The starting design was an 81-residue helical minibinder against a DUF4440 domain-containing protein from Actinoplanes.

Target sequence: MQHEVAAAFEAYEKALISNDVEAILGFFAAGAVRYGLADQQVGLEEQRRWRLAQPPLPPGRFLRDTIISPYGDQVVVVNTRFGYPGRDVLGRQSQTWVRLPEGWRIVAAHVSEPLP

Starting binder: SVERRIADLVRELMEAGRIPDVKEKYAVGEEVVPEVEKLSPEDIEEFLRVFKAAAKKEPERQLFFDVVISDAAYHLEQLRN

The two are predicted to dock like this:
């Protein structure tokens, strides 16, 4: 269960780094809500439009302090911090994964940075 | 000895982290992590100490190592609550 989500989360991160928009969207549930650092998307069409308009992530993205927390056998929460070489501030990423008939999918995602 | 058992588990999970295929890597982790969870709470603490030190040497594989650490630490907390 939590290892299934861990594998999916790593695959999701690889899709992000490769900027493979359709692969990225495949990890989200149809009605998923995502709040980015300065953006928001309700549902996959808003997310698709937004991601197609964005440049690829900067090179060298790394993760720190990933915690995968199961709540029953249908819900897993993933929390991690992300960074890039040369930046002092680590971002934070929180995702709620739910077991659906088609597999594990992100239903809610939040990205933040600590304020100065 | 328990020390050798811990060293073997650390080695197996470090080797698992080097597997290129993501699904295979986590499948091996799923086989080995339960063996860590069978240890006493004190031995799980020692596993975590040794494993964290080894993991620092391979920062490019930190995600998988964090998952192993998260699982073992979570299990340890459940044993003590």
């Amino acid at each position: 269960m939590q290892h299934e989500v861990a594998a999916a989360f790593e695959a999701y991160e690889k899709a992000l780094i490769s900027n493979d928009v359709e692969a990225i969207l495949g990890f989200f549930a149809a009605g998923a809500v995502r709040y980015g650092l300065a953006d928001q998307q309700v549902g996959l069409e808003e997310q698709r439009r937004w991601r197609l308009a964005q440049p690829p992530l900067p090179p060298g993205r790394f993760l720190r302090d990933t915690i995968i927390s199961p709540y029953g056998d249908q819900v897993v929460v993933v929390n991690t911090r992300f960074g890039y070489p040369g930046r002092d501030v680590l971002g934070r990423q929180s995702q709620t994964w739910v077991r659906l008939p088609e597999g594990w999918r992100i239903v809610a995602a939040h990205v933040s940075e600590p304020l100065p | 000895s328990v020390e050798r058992r811990i060293a073997d588990l650390v080695r197996e999970l470090m080797e698992a982290g080097r597997i290129p295929d993501v699904k295979e890597k986590y499948a091996v982790g799923e086989e080995v992590v339960p063996e860590v969870e069978k240890l006493s709470p004190e031995d799980i603490e020692e596993f975590l100490r040794v494993f964290k030190a080894a993991a620092k040497k391979e920062p490019e594989r930190q995600l998988f190592f964090d998952v192993v650490i998260s699982d073992a630490a979570y299990h340890l907390e459940q044993l003590r609550n």

All structures and binding outcomes here were predicted from models of the complex, and none was measured.

The binder met the target with helices 2 and 4. From helix 2, V22 and Y26 lay along a target helix, together covering its A6, A7, E10 and K14. Binder K25 formed a salt bridge with target E10, Y26 hydrogen-bonded to that same glutamate, and E30 rested against target H3. From helix 4, binder L63 sat among target F9, E10, L63 and T66. Binder D66 hydrogen-bonded to the backbone of target D65 and T66, V67 touched target A6, and D71 hydrogen-bonded to target H3.

Each design was compared with its parent, the best design up to that point.

## Design 1: K25→H

Replacing binder K25 with histidine lowered predicted affinity. The salt bridge to target E10 became a hydrogen bond, while the backbone of binder E30 gained a hydrogen bond to target H3. Histidine is shorter than lysine and mostly neutral, so it was probably a poorer partner for the carboxylate. K25 stayed.

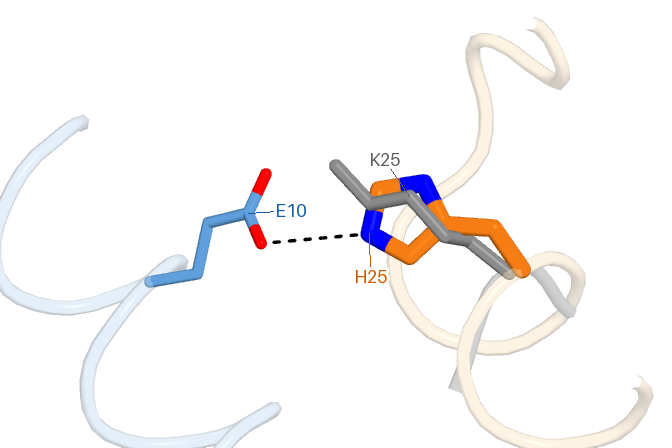
K25→H beside target E10, with the old side chain gray, the new one orange and target residues blue. Here and below, any dashes link polar atoms that lie close in one sampled model; some don't hold up in repeat predictions, and the text doesn't count them.

## Design 2: Y26→T

Y26→T brought a large predicted loss and was dropped. Tyrosine had covered target A6, A7 and E10 and hydrogen-bonded to E10, whereas the variant could not be placed reliably. Threonine has a hydroxyl too, but likely lacked the reach and broad surface of the ring.

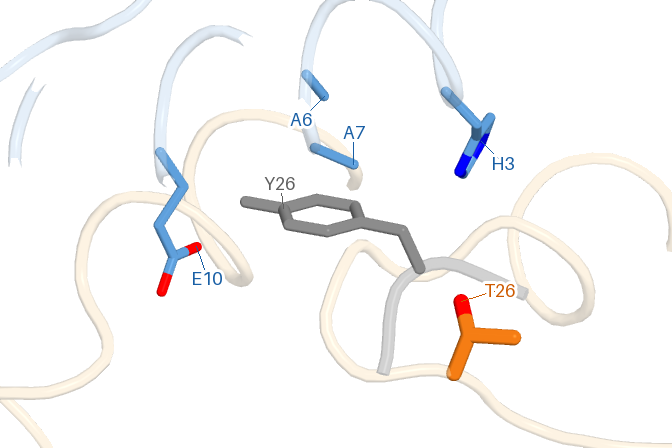
Y26→T laid onto the parent's pose, with target H3, A6, A7 and E10.

## Design 3: S70→Q

With S70→Q, predicted affinity was essentially unchanged. Serine had only grazed target T66, I67 and I68. Glutamine lay against both isoleucines and hydrogen-bonded to the I68 backbone, but binder D66 lost its packing against target D65. The changes may have offset each other, and the parent was kept.

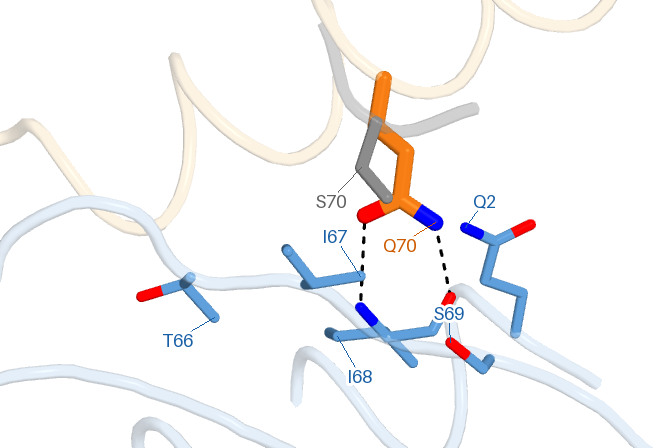
S70→Q with target Q2, T66, I67, I68 and S69.

## Design 4: G29→P and L63→V

Together, G29→P and L63→V were predicted to impair binding severely. Binder G29 had lightly touched target H3, and binder L63 had occupied the patch around target F9. No dependable complex emerged for the pair. Proline could have distorted helix 2, or valine could have underfilled the patch, but the effects were not separated. Neither was retained.

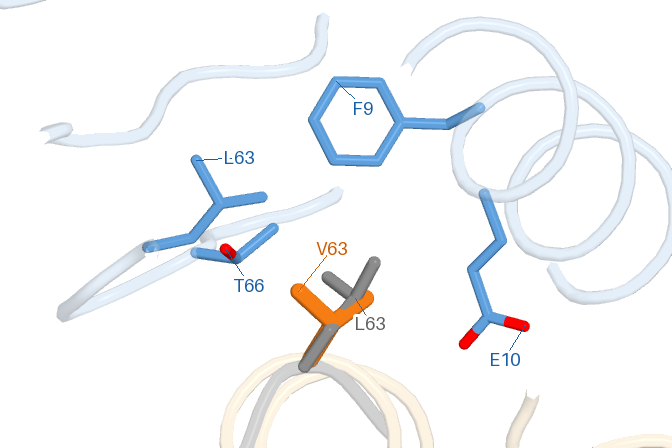
Binder L63→V with target F9, E10, L63 and T66.

## Design 5: E30→V

E30→V left the modelled interaction about as strong as before. Valine leaned against target H3 as glutamate had, and binder Y74 settled against target P70. In this parent, the contact with H3 apparently did not require a negative charge. E30 remained.

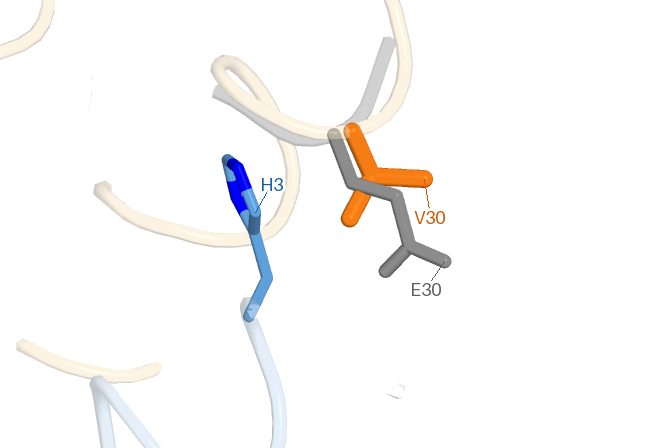
E30→V next to target H3.

## Design 6: Y74→Q

Y74→Q gave a predicted gain, and this design became the parent. Tyrosine had brushed target P70, while glutamine made equally faint contact with the target strand at I67, I68 and S69. Binder D66 also lost its packing against target D65. A smaller, flexible polar residue may have suited this edge, but the contacts did not explain the gain.

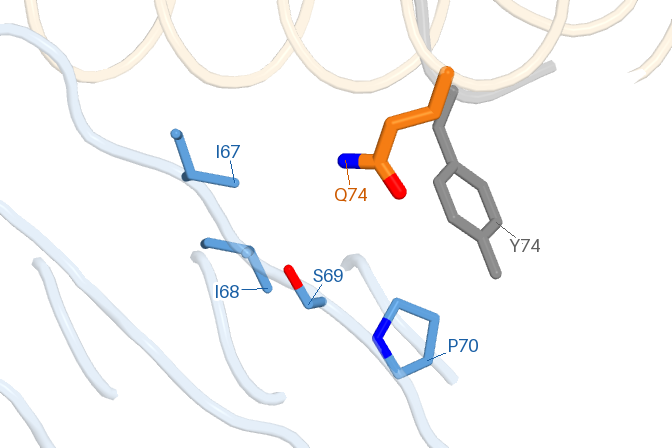
Y74→Q with target I67, I68, S69 and P70.

## Design 7: K25→H

On the parent carrying Q74, K25→H made predicted affinity much lower. Lysine had still been paired with target E10, and this time the histidine variant had no trustworthy placement. The result again suggested a need for a long, positively charged side chain, and lysine was kept.

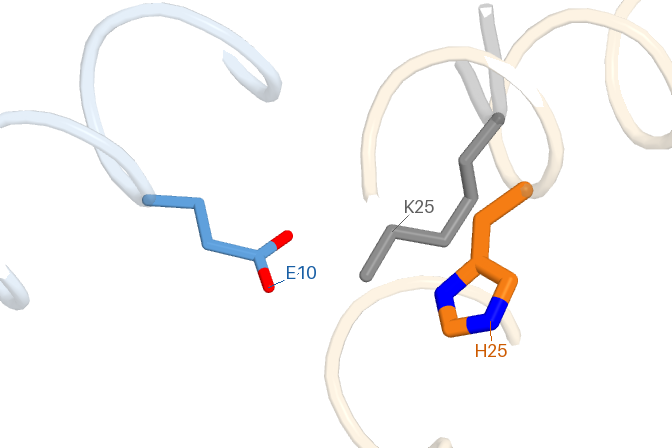
K25→H in the Q74 background, beside target E10.

## Design 8: K25→L and D66→R

The modelled interaction became far weaker with K25→L and D66→R, and both were discarded. The binding geometry was uncertain, but leucine could not have kept the salt bridge to target E10. Bulky arginine also seemed unlikely to reproduce aspartate's hydrogen bonds to the backbone of target D65 and T66. Either replacement, or both, could have been responsible.

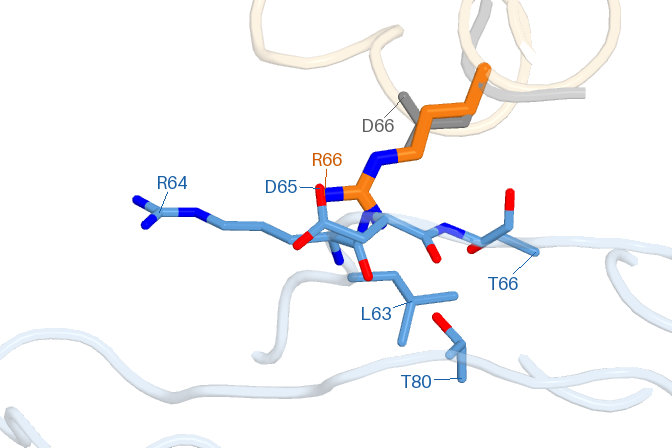
D66→R laid onto the parent's pose, with target L63, R64, D65, T66 and T80.

## Design 9: E37→K

Predicted affinity was higher with E37→K, which joined Q74 in the parent. This helix 2 position went from no stable target contact to a glancing one with Q2. Elsewhere, binder E30 and S70 gained hydrogen bonds to the backbone of target M1 and I68, respectively, and binder D66 regained its packing against target D65. The benefit may have been indirect, perhaps from the charge reversal shifting how the binder sat.

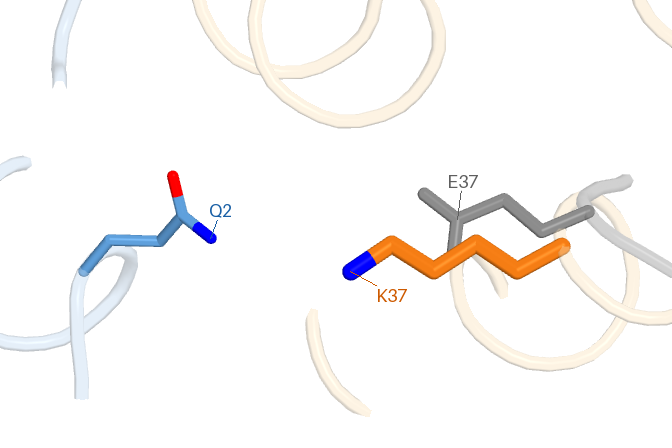
E37→K near target Q2.

## Design 10: R4→A

R4→A made no appreciable difference to predicted binding and was not carried forward. Neither residue at this helix 1 position engaged the target consistently, which fit a site outside the interface.

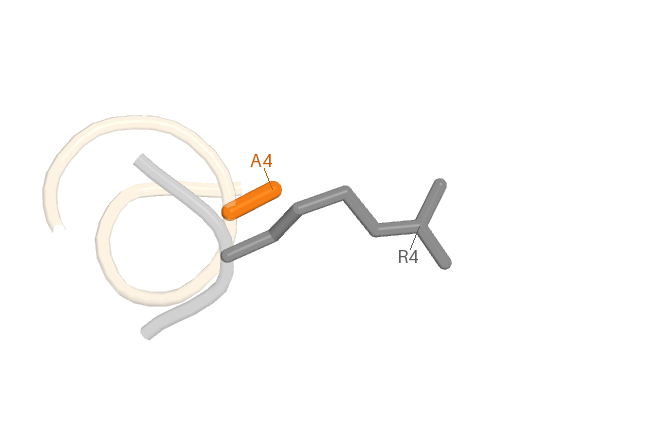
R4→A, with no target residue close enough to draw.

## Design 11: K23→A

A large predicted loss followed K23→A, so the parent stood. This helix 2 lysine had no persistent contact with the target, yet without it the complex could not be modelled convincingly. The contacts offered no explanation, although an effect on the binder's own fold or charge balance was possible.

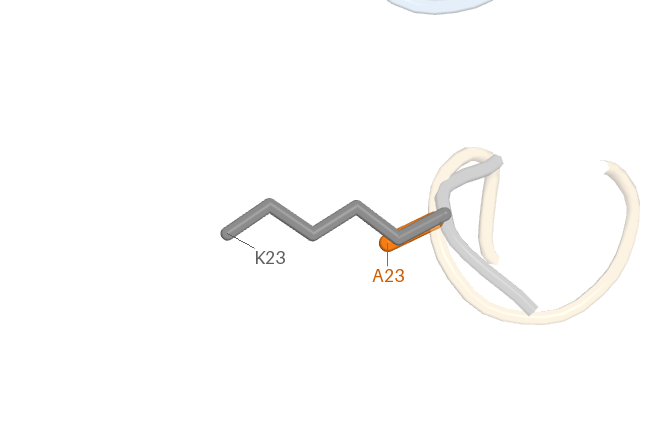
K23→A, with no target residue within drawing range.

## Design 12: V22→L

V22→L sharply lowered predicted affinity and was set aside. Valine had fitted against target A7 and E10, while the leucine variant found no well-defined position on the target. The longer side chain may have been hard to accommodate in this particular parent.

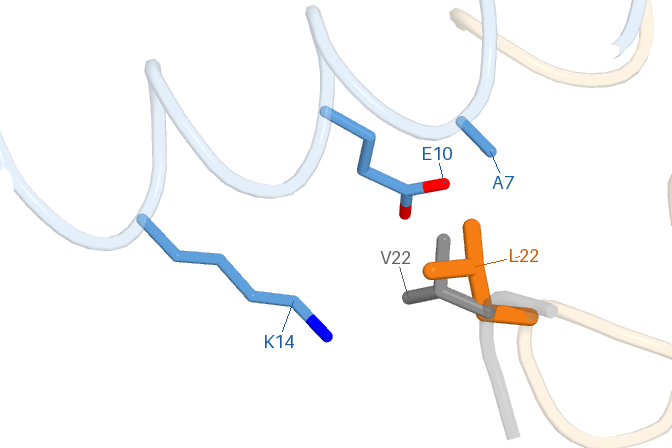
V22→L with target A7, E10 and K14.

## Design 13: E30→S and L63→F

Combining E30→S with L63→F weakened the modelled interaction, and neither was kept. Serine still touched target H3 but lost glutamate's hydrogen bond to the target M1 backbone. Phenylalanine held on to target F9, E10 and L63 but not T66. Binder D66 also lost its packing against target D65 and its hydrogen bonds to the D65 and T66 backbone. The larger ring may have pushed helix 4 off that loop, though it was not tested alone.

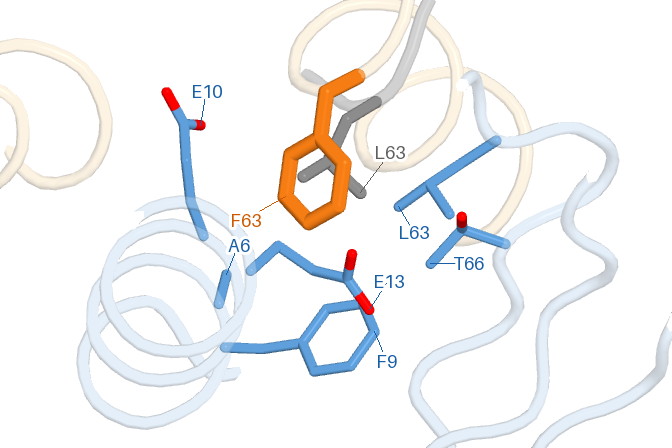
Binder L63→F with target A6, F9, E10, E13, L63 and T66.

## Design 14: L63→R

Binder L63→R was predicted to impair binding greatly, and leucine stayed. It had nestled among target F9, E10, L63 and T66, whereas arginine gave no reliable arrangement. Placing a charge against the nonpolar F9 and L63 of the target was probably costly, even with E10 nearby.

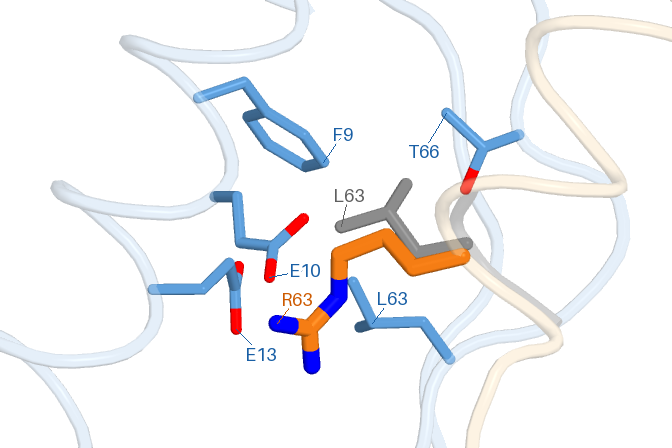
Binder L63→R with target F9, E10, E13, L63 and T66.

## Design 15: V22→L and P34→A

V22→L together with P34→A produced a predicted gain, and both entered the parent. Leucine contacted target E10 and A11, where valine had contacted A7 and E10. Binder position 34 had no lasting target contact before or after. Binder A27 now reached target H3, and binder E30 traded its hydrogen bond to the target M1 backbone for one to the H3 backbone, while packing against M1. Binder D66 lost its hold on target T66.

Since V22→L alone had been a large predicted loss on the same parent, P34→A made the difference. Removing a proline from helix 2 plausibly relaxed a kink and let leucine fit. P34→A was never tried alone, so whether leucine added anything remained open.

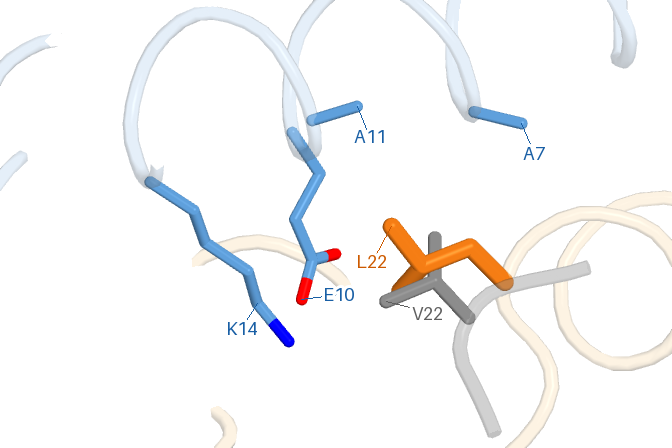
V22→L with target A7, E10, A11 and K14.

## Design 16: L63→K

With binder L63→K, predicted affinity fell steeply, and the parent was retained. Leucine had filled the patch formed by target F9, E10, L63 and T66, and the lysine variant could not be positioned with any certainty. As with arginine, the likely problem was a charge in a largely nonpolar site.

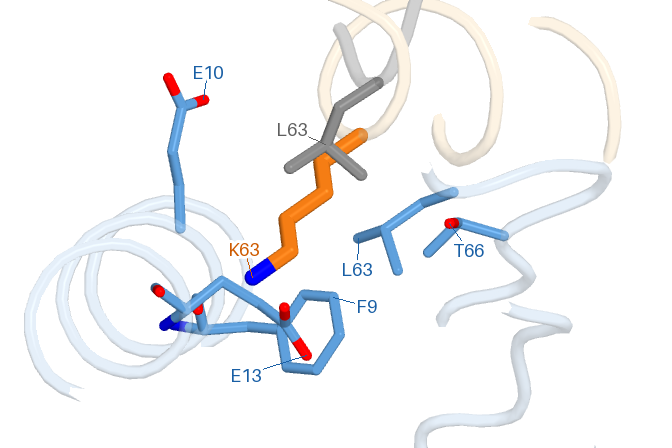
Binder L63→K laid onto the parent's pose, with target F9, E10, E13, L63 and T66.

## The resulting binder

Design 15 was the best overall. It carried V22→L, P34→A, E37→K and Y74→Q, with a confidently modelled interface and much higher predicted affinity than the start.

Final binder: SVERRIADLVRELMEAGRIPDLKEKYAVGEEVVAEVKKLSPEDIEEFLRVFKAAAKKEPERQLFFDVVISDAAQHLEQLRN

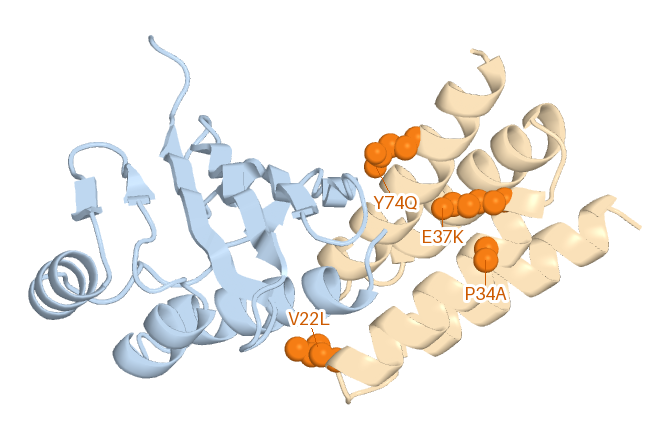
The whole final complex, with the target pale blue, the binder pale orange and side chains that differ from the start as orange spheres.

The predictions favored a binder that surrounded target E10, with a long cation at binder position 25, a hydrogen-bonding aromatic at 26, and a medium-sized aliphatic residue at 63 that also reached target F9, L63 and T66. Around that core, binder A27, E30, V33, V67 and D71 gathered at target M1 and H3, while the small polar D66 and S70 hydrogen-bonded to the backbone of target D65 and T66. At the margins, the models preferred glutamine at binder position 74 and lysine at 37, and accepted leucine at 22 only with alanine replacing proline at 34.

On the binder, the predictions argued against histidine at 25, threonine at 26, alanine at 23 and a positive charge at 63. Valine or phenylalanine at 63, proline at 29, leucine at 25, serine at 30 and arginine at 66 were also suspect, although each was tried only as part of a pair.